# Engineering a nanobody against Csm2

The target was the bacterial CRISPR protein Csm2: MDKIEFWKDREKKIIDPELFSKKAENFALEIAKDNQQFKGVNKRTQLRKFFDEIVSLNMQAKTSPHGWENILPLVHMVTAKAAYAKGRKLISDNFLNFIKASVNQVEEPCDLDVFNSFFESFIGFYRLHGPNN

The starting nanobody was: QVQLVESGGGLVRTGGSLRLSCAASGSVTSTYLMKWYRQAPGLQREWIATILSKDVKAYASSVEGRFTGSRENEETVYLYLNNLEPEDTAVYYCEVFKPFTVTSYWGQGTQVTVSS

Backbone model:
């Protein structure tokens, strides 16, 4: 699986123009394929829990004075939560690797903005292409 | 449920500048993607910009460096058109994309005409 890269040009804060369209949809199809092979992984409600946590962290990063230094470690803890969910066979390796690669790209608040928006686009396409549960 | 109104189009000479605006009404949040497109006569609609936030944007290569998008708030975006050329003549459209439901809302467009 190809790594999802947030930035076309990080210094100028230019994102990949297809990030929230073709790339998000292709990833949703890949994750749906994993569910088709193993029905217990990647249920919509399970993936939604991770999305909701990223949304919450992004909102906290925007509303707290000096919040970023306190938020960034919590973003990295999402990787541990994903590893736990993988161990319980609730998510696929492809979704775990997405979380790890995405979290590793988060260094500044703008990275979390992009991660949040990509994740939302992915969830939107997953509602279209993924299982109903 | 979301209605969009583009404005700011007009007639401008080559090398001139314009500011387009797009105002959304209805339930629009910061997670909605606001995008700009244009359609020249006889051509297909062309994506030109996506505005995620105040600082985070994407541009088509045809306009990068000349056009700048900004997002004033959750409901309003601007597109600054600089160094306009006759090839930029088009109807410019705003789209609000709701990722959660994969739903798009479109405005009626605003005409930009660039004369030599």
């Amino acid at each position: 699986m190809d790594k999802i890269e947030f930035w076309k040009d990080r210094e100028k804060k230019i994102i990949d123009p297809e990030l929230f369209s073709k790339k998000a949809e292709n990833f949703a199809l890949e994750i749906a394929k994993d569910n088709q092979q193993f029905k217990g992984v990647n249920k919509r409600t399970q993936l939604r829990k991770f999305f909701d946590e990223i949304v919450s962290l992004n909102m906290q990063a925007k509303t707290s004075p000096h919040g970023w230094e306190n938020i960034l470690p919590l973003v990295h803890m999402v990787t541990a939560k994903a590893a736990y969910a993988k161990g319980r066979k609730l998510i696929s390796d492809n979704f775990l690797n997405f979380i790890k690669a995405s979290v590793n790209q988060v260094e500044e608040p703008c990275d979390l903005d992009v991660f949040n928006s990509f994740f939302e686009s992915f969830i939107g396409f997953y509602r279209l292409h993924g299982p109903n549960n | 449920q979301v209605q969009l109104v583009e404005s700011g189009g007009g007639l401008v000479r080559t090398g001139g500048s314009l500011r387009l605006s797009c105002a959304a009404s209805g339930s629009v949040t910061s997670t909605y993607l606001m995008k700009w497109y244009r359609q020249a006569p006889g051509l297909q609609r062309e994506w030109i910009a996506t505005i995620l936030s105040k600082d985070v944007k994407a541009y088509a290569s045809s306009v990068e460096g000349r056009f700048t998008g900004s997002r004033e708030n959750e409901e309003t975006v601007y597109l600054y058109l600089n160094n306009l050329e006759p090839e930029d003549t088009a109807v410019y459209y705003c789209e609000v994309f709701k990722p959660f439901t994969v739903t798009s809302y479109w405005g009626q467009g605003t005409q930009v005409t660039v004369s030599s």

The site was largely helical, including target F20, F51 and the stretch from C110 to L128, with loop residues such as W7 and K13 alongside. Numbering runs sequentially along each chain, not by an antibody scheme. Every structure and binding outcome here came from computation rather than experiment.

Each variant changed the reference, meaning the best binder so far. The first reference was the starting nanobody, which had no reliable modelled placement.

## 1. P99G

Binding was evaluated for P99G in CDR3, which was predicted to help. The binder now adopted a defined pose, with G99 grazing target E120, S121 and G124. Replacing rigid proline with flexible glycine probably let the loop settle against this helix. The variant became the reference.

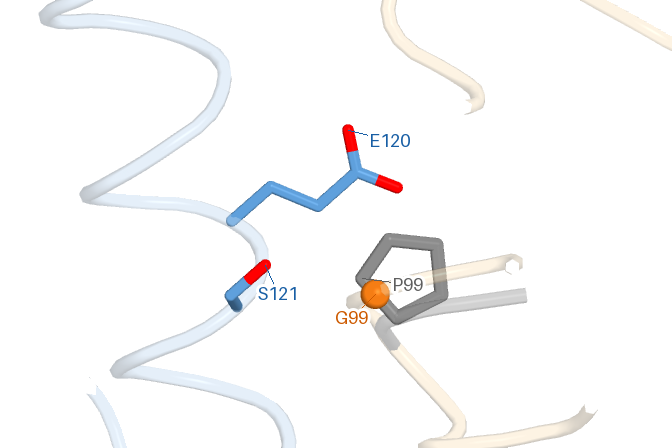
P99G near target E120 and S121, with the old side chain in gray, the new in orange and target residues in blue. Only one of the repeated predictions is pictured each time, with dashes for its possible hydrogen bonds; only those that persist from model to model count as bonds in the text.

## 2. T31R and V102Y

T31R in CDR1 with V102Y in CDR3 yielded a binder predicted to grip far less firmly. In the reference, T31 hydrogen-bonded to target E120, and V102 packed against target G124, F125 and L128. With both side chains enlarged, no reliable pose remained. Neither change could be blamed individually, and both were discarded.

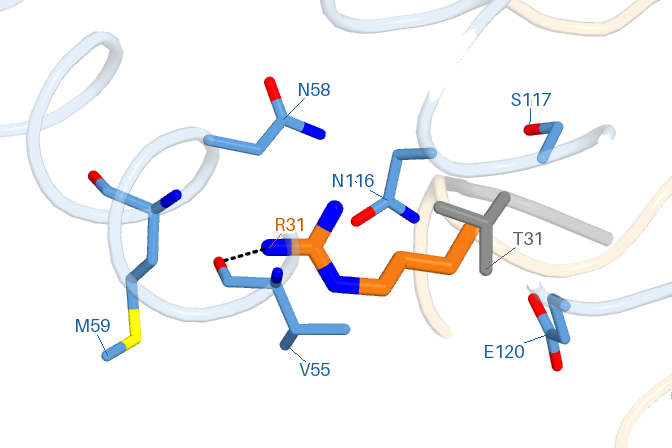
T31R with target V55, N116, S117 and E120.

## 3. T31R and Y32S

Once T31R and Y32S were made in CDR1, the modelled interaction strengthened. Where threonine had offered a hydrogen bond, R31 formed a salt bridge with target E120, packed against V55 and N116, and made a backbone hydrogen bond to S117. Binder Y32 had only brushed E120, and S32 made no lasting contact. Arginine's reach and positive charge plausibly suited this acidic spot, although its contribution was not isolated. Both changes were kept.

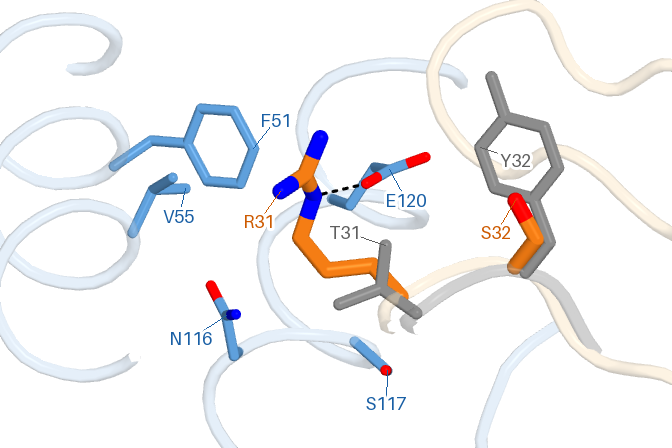
T31R and Y32S with target F51, V55, N116, S117 and E120.

## 4. L33A, F97L and G99V

With L33A in CDR1 and F97L and G99V in CDR3, predicted engagement faded sharply. Binder L33 had rested on target F20, F97 had skimmed F20 and S121, and G99 had lain beside the E120 helix. Reduced hydrophobic cover or crowding at position 99 could explain why the pose was lost. The reference stood.

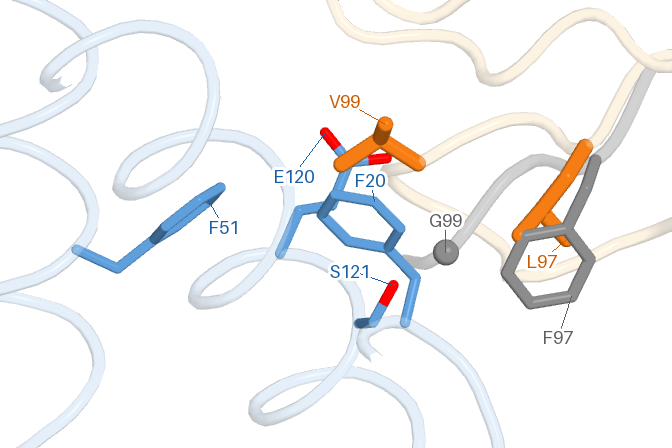
G99V and F97L laid onto the earlier pose, with target F20, F51, E120 and S121.

## 5. D55E

For D55E in CDR2, the predicted strength of binding persisted. Aspartate had grazed target K13, and the longer glutamate grazed both K13 and C110. Keeping the same charge at a peripheral position apparently mattered little, and the change was not adopted.

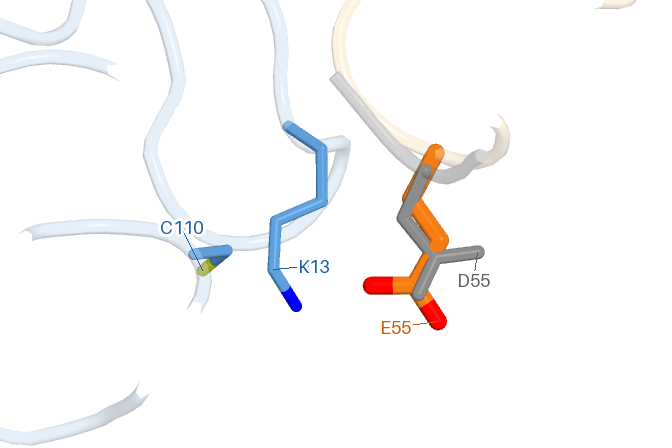
D55E beside target K13 and C110.

## 6. L33I

When L33I was made in CDR1, predicted binding went up. Both isomers packed against target F20, but binder F97 now also lay against target F125. Isoleucine branches closer to the backbone, which may have adjusted how the neighboring hydrophobic groups fitted together. This variant became the reference.

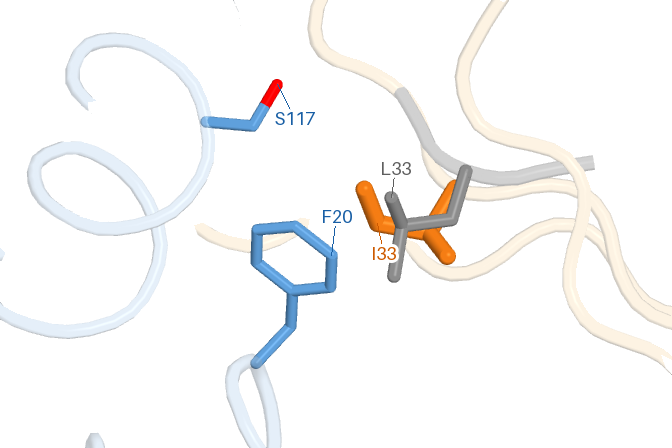
L33I near target F20 and S117.

## 7. D55E and V102Y

Binding was evaluated for D55E with V102Y, a pairing predicted to hurt it severely. Binder D55 had only skirted target K12 and K13, whereas V102 had packed against G124 and F125. No credible pose survived. Because D55E had been harmless earlier and V102Y also appeared in variant 2, the tyrosine was the likelier cause in this setting. Neither was kept.

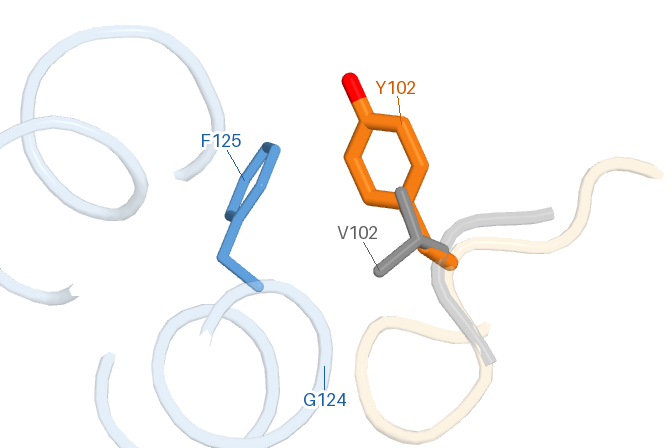
V102Y beside target G124 and F125.

## 8. F97W

F97W yielded a binder expected to grip less firmly. Tryptophan preserved the packing on target F125 and added a hydrogen bond to S121. In CDR2, L52 and V56 gained contacts with target D113 and V114, while A58 lost P17. The larger ring may have shifted the binder, but these contacts did not clearly explain the decline. The change was set aside.

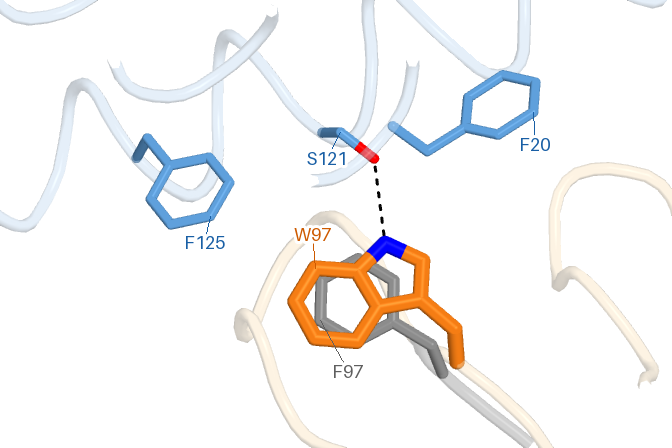
F97W among target F20, S121 and F125.

## 9. F97W and V102Y

Once F97W and V102Y were combined, the modelled interaction was preserved at about the reference level. W97 extended its packing from target F125 to F20 and S21 and hydrogen-bonded to S121, while Y102 added L128 to valine's contacts. Binder L52 and S53 engaged target D113, though D55 approached its like charge, and binder W47, V56 and K57 lost contacts along target K13 to P17.

Tyrosine thus appeared to offset the cost of tryptophan, showing how a change can depend on its neighbors. The reference was retained.

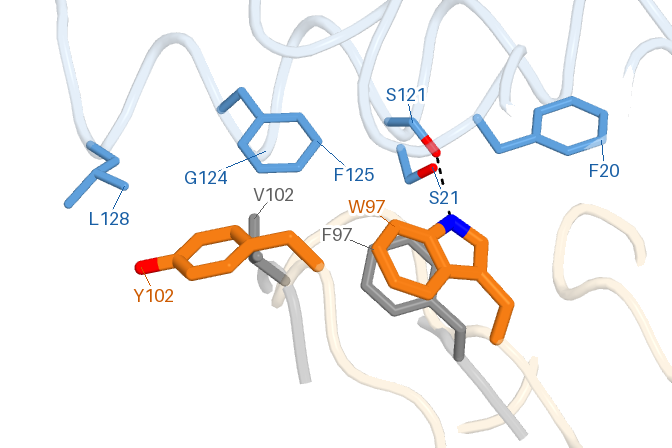
F97W and V102Y with target F20, S21, S121, G124, F125 and L128.

## 10. V56H, A58S and F100L

With V56H and A58S in CDR2 and F100L in CDR3, predicted engagement fell steeply. Binder V56 had packed on target W7 and I15, and A58 on I15 and P17. F100 had nestled among target R48, F51, E120, I123 and R127. Adding polarity at hydrophobic contacts while removing that ring could account for the loss of a stable pose. All were discarded.

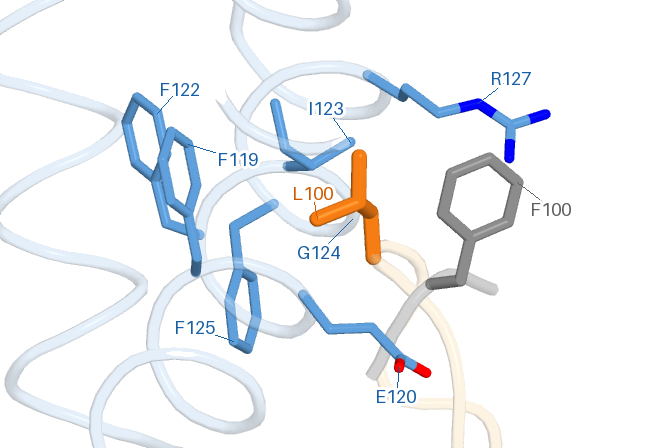
F100L laid onto the earlier pose, with target E120, I123, G124 and R127.

## 11. D55E

For D55E, now alone in the I33 background, predicted binding strength again held level. Light contact with target K12 and K13 became light contact with K13 and C110. This further implicated tyrosine in variant 7. Aspartate stayed.

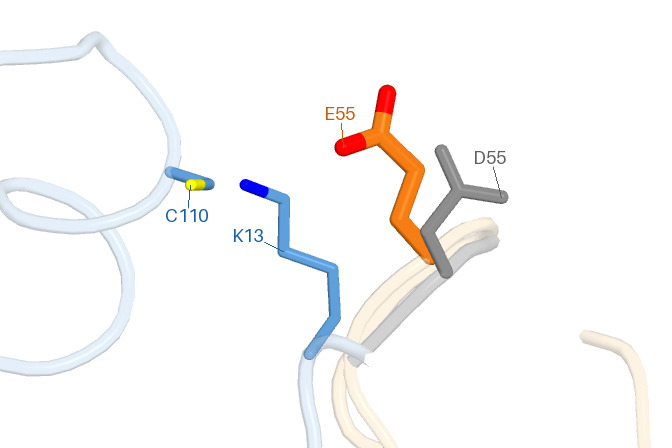
D55E near target K13 and C110.

## 12. F97W, K98I and V102Y

When F97W, K98I and V102Y were made together, predicted binding went up. W97 and Y102 made the same broader contacts as in variant 9, and CDR2 again engaged target D113 while binder K57 lost its backbone bonds to the target loop.

Only K98I distinguished this sequence from variant 9, so it supplied the advantage in this background. Yet lysine and isoleucine both merely brushed target E120, leaving the contacts uninformative. Isoleucine may have steadied CDR3. All three changes were carried forward.

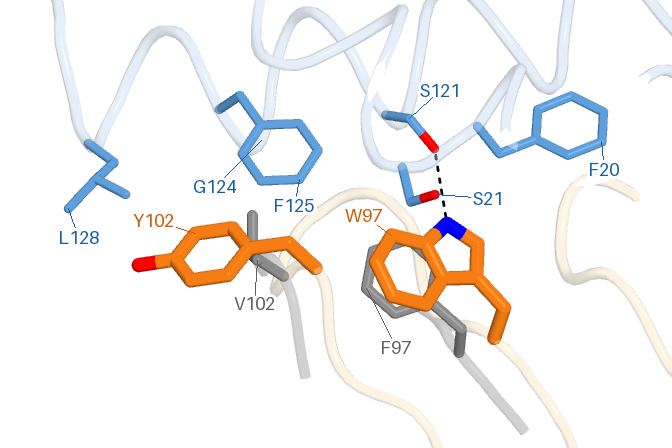
F97W and V102Y against target F20, S21, S121, G124, F125 and L128.

## 13. G99A

Binding was evaluated for G99A, which was predicted to hurt it greatly. The G99 backbone had hydrogen-bonded to target E120, and adding just a methyl group left no dependable pose. The position probably required either glycine's small size or its unusual backbone angles. Glycine was retained.

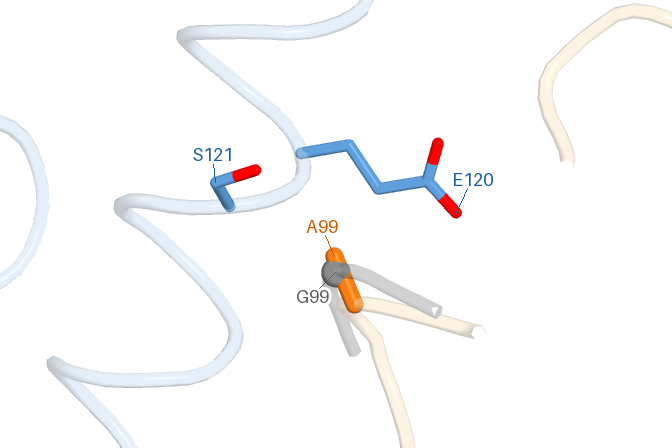
G99A beside target E120 and S121.

## 14. D55Q and G99R

D55Q with G99R yielded a binder predicted to grip far less firmly. Binder D55 had packed on target C110 close to acidic D113, so a neutral glutamine could have eased repulsion. Any such benefit was hidden when the pose dissolved, probably because arginine replaced the glycine bonded to target E120. Neither change was kept.

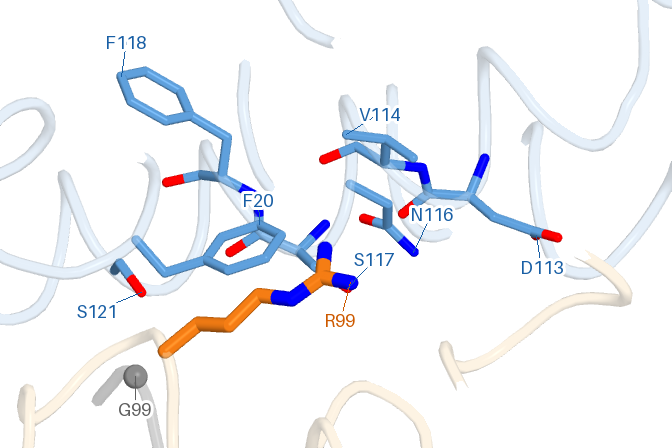
G99R laid onto the earlier pose, with target F20, D113, S117 and S121.

## 15. K57R and W97T

Once K57R in CDR2 and W97T in CDR3 were made, the modelled interaction was badly undermined, with no settled placement. Binder K57 had only grazed target K12 and K13, and arginine conserved its charge. Threonine, however, could hardly span target F20, S21 and F125 as tryptophan had, making it the likelier cause. The reference stood.

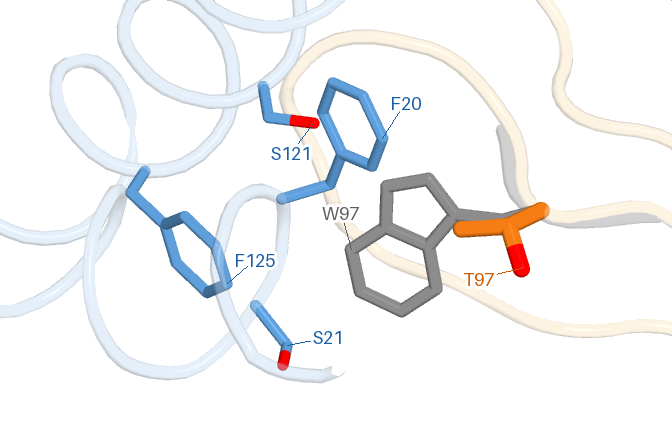
W97T laid onto the earlier pose, with target F20, S21, S121 and F125.

## 16. R31H, I98L and G99R

With R31H, I98L and G99R, predicted engagement largely faded. Histidine, shorter and mostly uncharged, was poorly suited to replace the R31 salt bridge with target E120. Binder I98 had barely reached E120, but G99 had bonded to it, and losing that glycine might alone have explained the unresolved pose. None was retained.

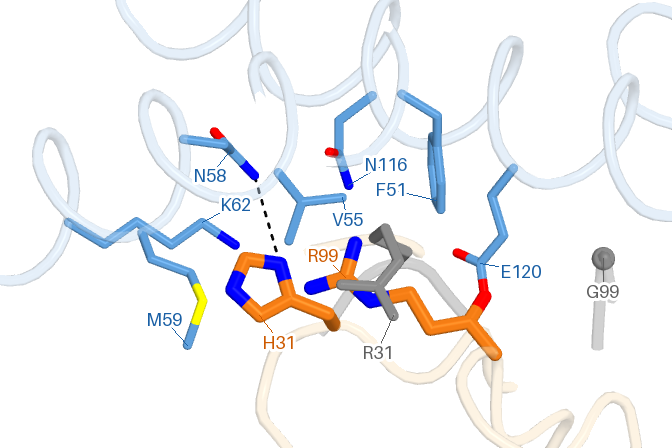
R31H and G99R with target F51, V55, N116 and E120.

## 17. S53N

For S53N in CDR2, the predicted strength of binding shrank. Serine and asparagine both hydrogen-bonded to target D113, so the contacts offered no explanation. The larger amide may have fitted less comfortably. Serine stayed.

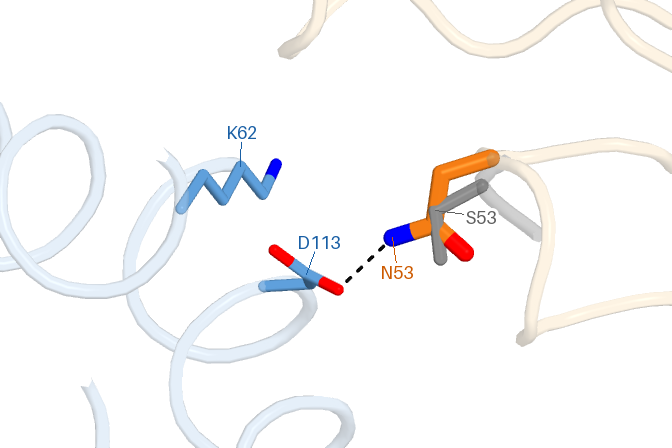
S53N near target K62 and D113.

## 18. D55Y, V56M and F100D

When D55Y, V56M and F100D were made, predicted binding dropped sharply and the pose became uncertain. Bulkier residues replaced binder D55, against target C110, and V56, against W7, C110 and V114. Aspartate at position 100 put a negative charge where phenylalanine had packed on target F51, I123 and E120, a plausible but unisolated cause. The changes were discarded.

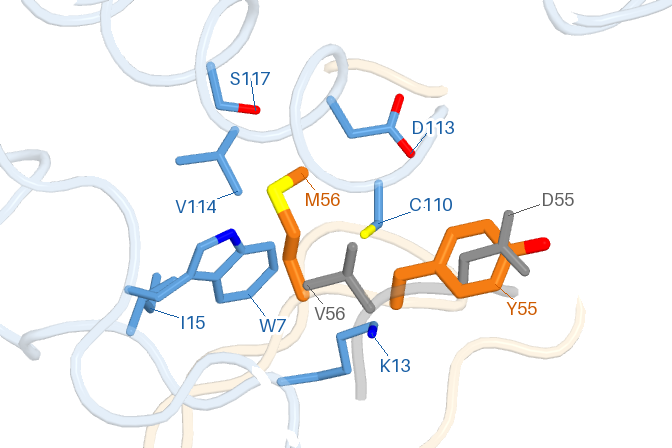
V56M and D55Y with target W7, K13, C110, D113 and V114.

## The final design and what Csm2 favors

Variant 12 was the best overall, with a confidently modelled interface and far better predicted binding than the start. It carried T31R, Y32S, L33I, F97W, K98I, P99G and V102Y.

Its sequence was: QVQLVESGGGLVRTGGSLRLSCAASGSVTSRSIMKWYRQAPGLQREWIATILSKDVKAYASSVEGRFTGSRENEETVYLYLNNLEPEDTAVYYCEVWIGFTYTSYWGQGTQVTVSS

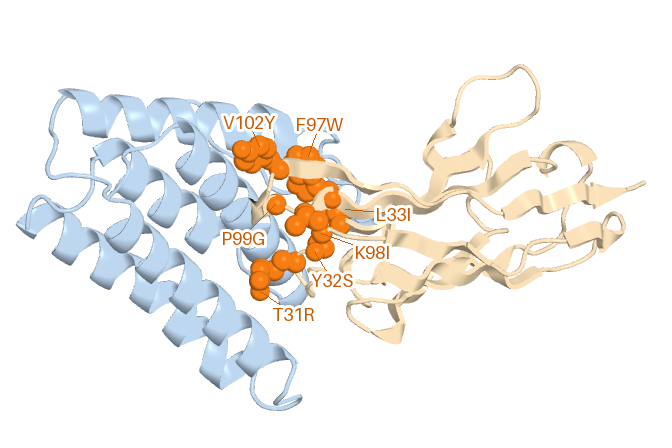
The final complex, with the target in pale blue, the binder in pale orange and side chains that differ from the start as orange spheres.

The predictions favored a binder built around target E120, with R31 supplying a long, positive side chain, G99 a backbone hydrogen bond, and F100 an aromatic ring against neighboring F51, I123 and R127. The hydrophobic surface of target F20, F125 and L128 suited branched I33 and aromatic W97 and Y102, with the latter pair paying off only alongside I98. In CDR2, target D113 preferred small, polar S53, while nonpolar L52, V56 and A58 covered target V114, W7 and I14. Binder position 55 had tolerated either acid in earlier references.

The predictions argued against any side chain at position 99, asparagine at 53, and introducing W97 or Y102 without the other. Shrinking the rings at 97 or 100 also looked unfavorable, although those changes were only tested in combination with others.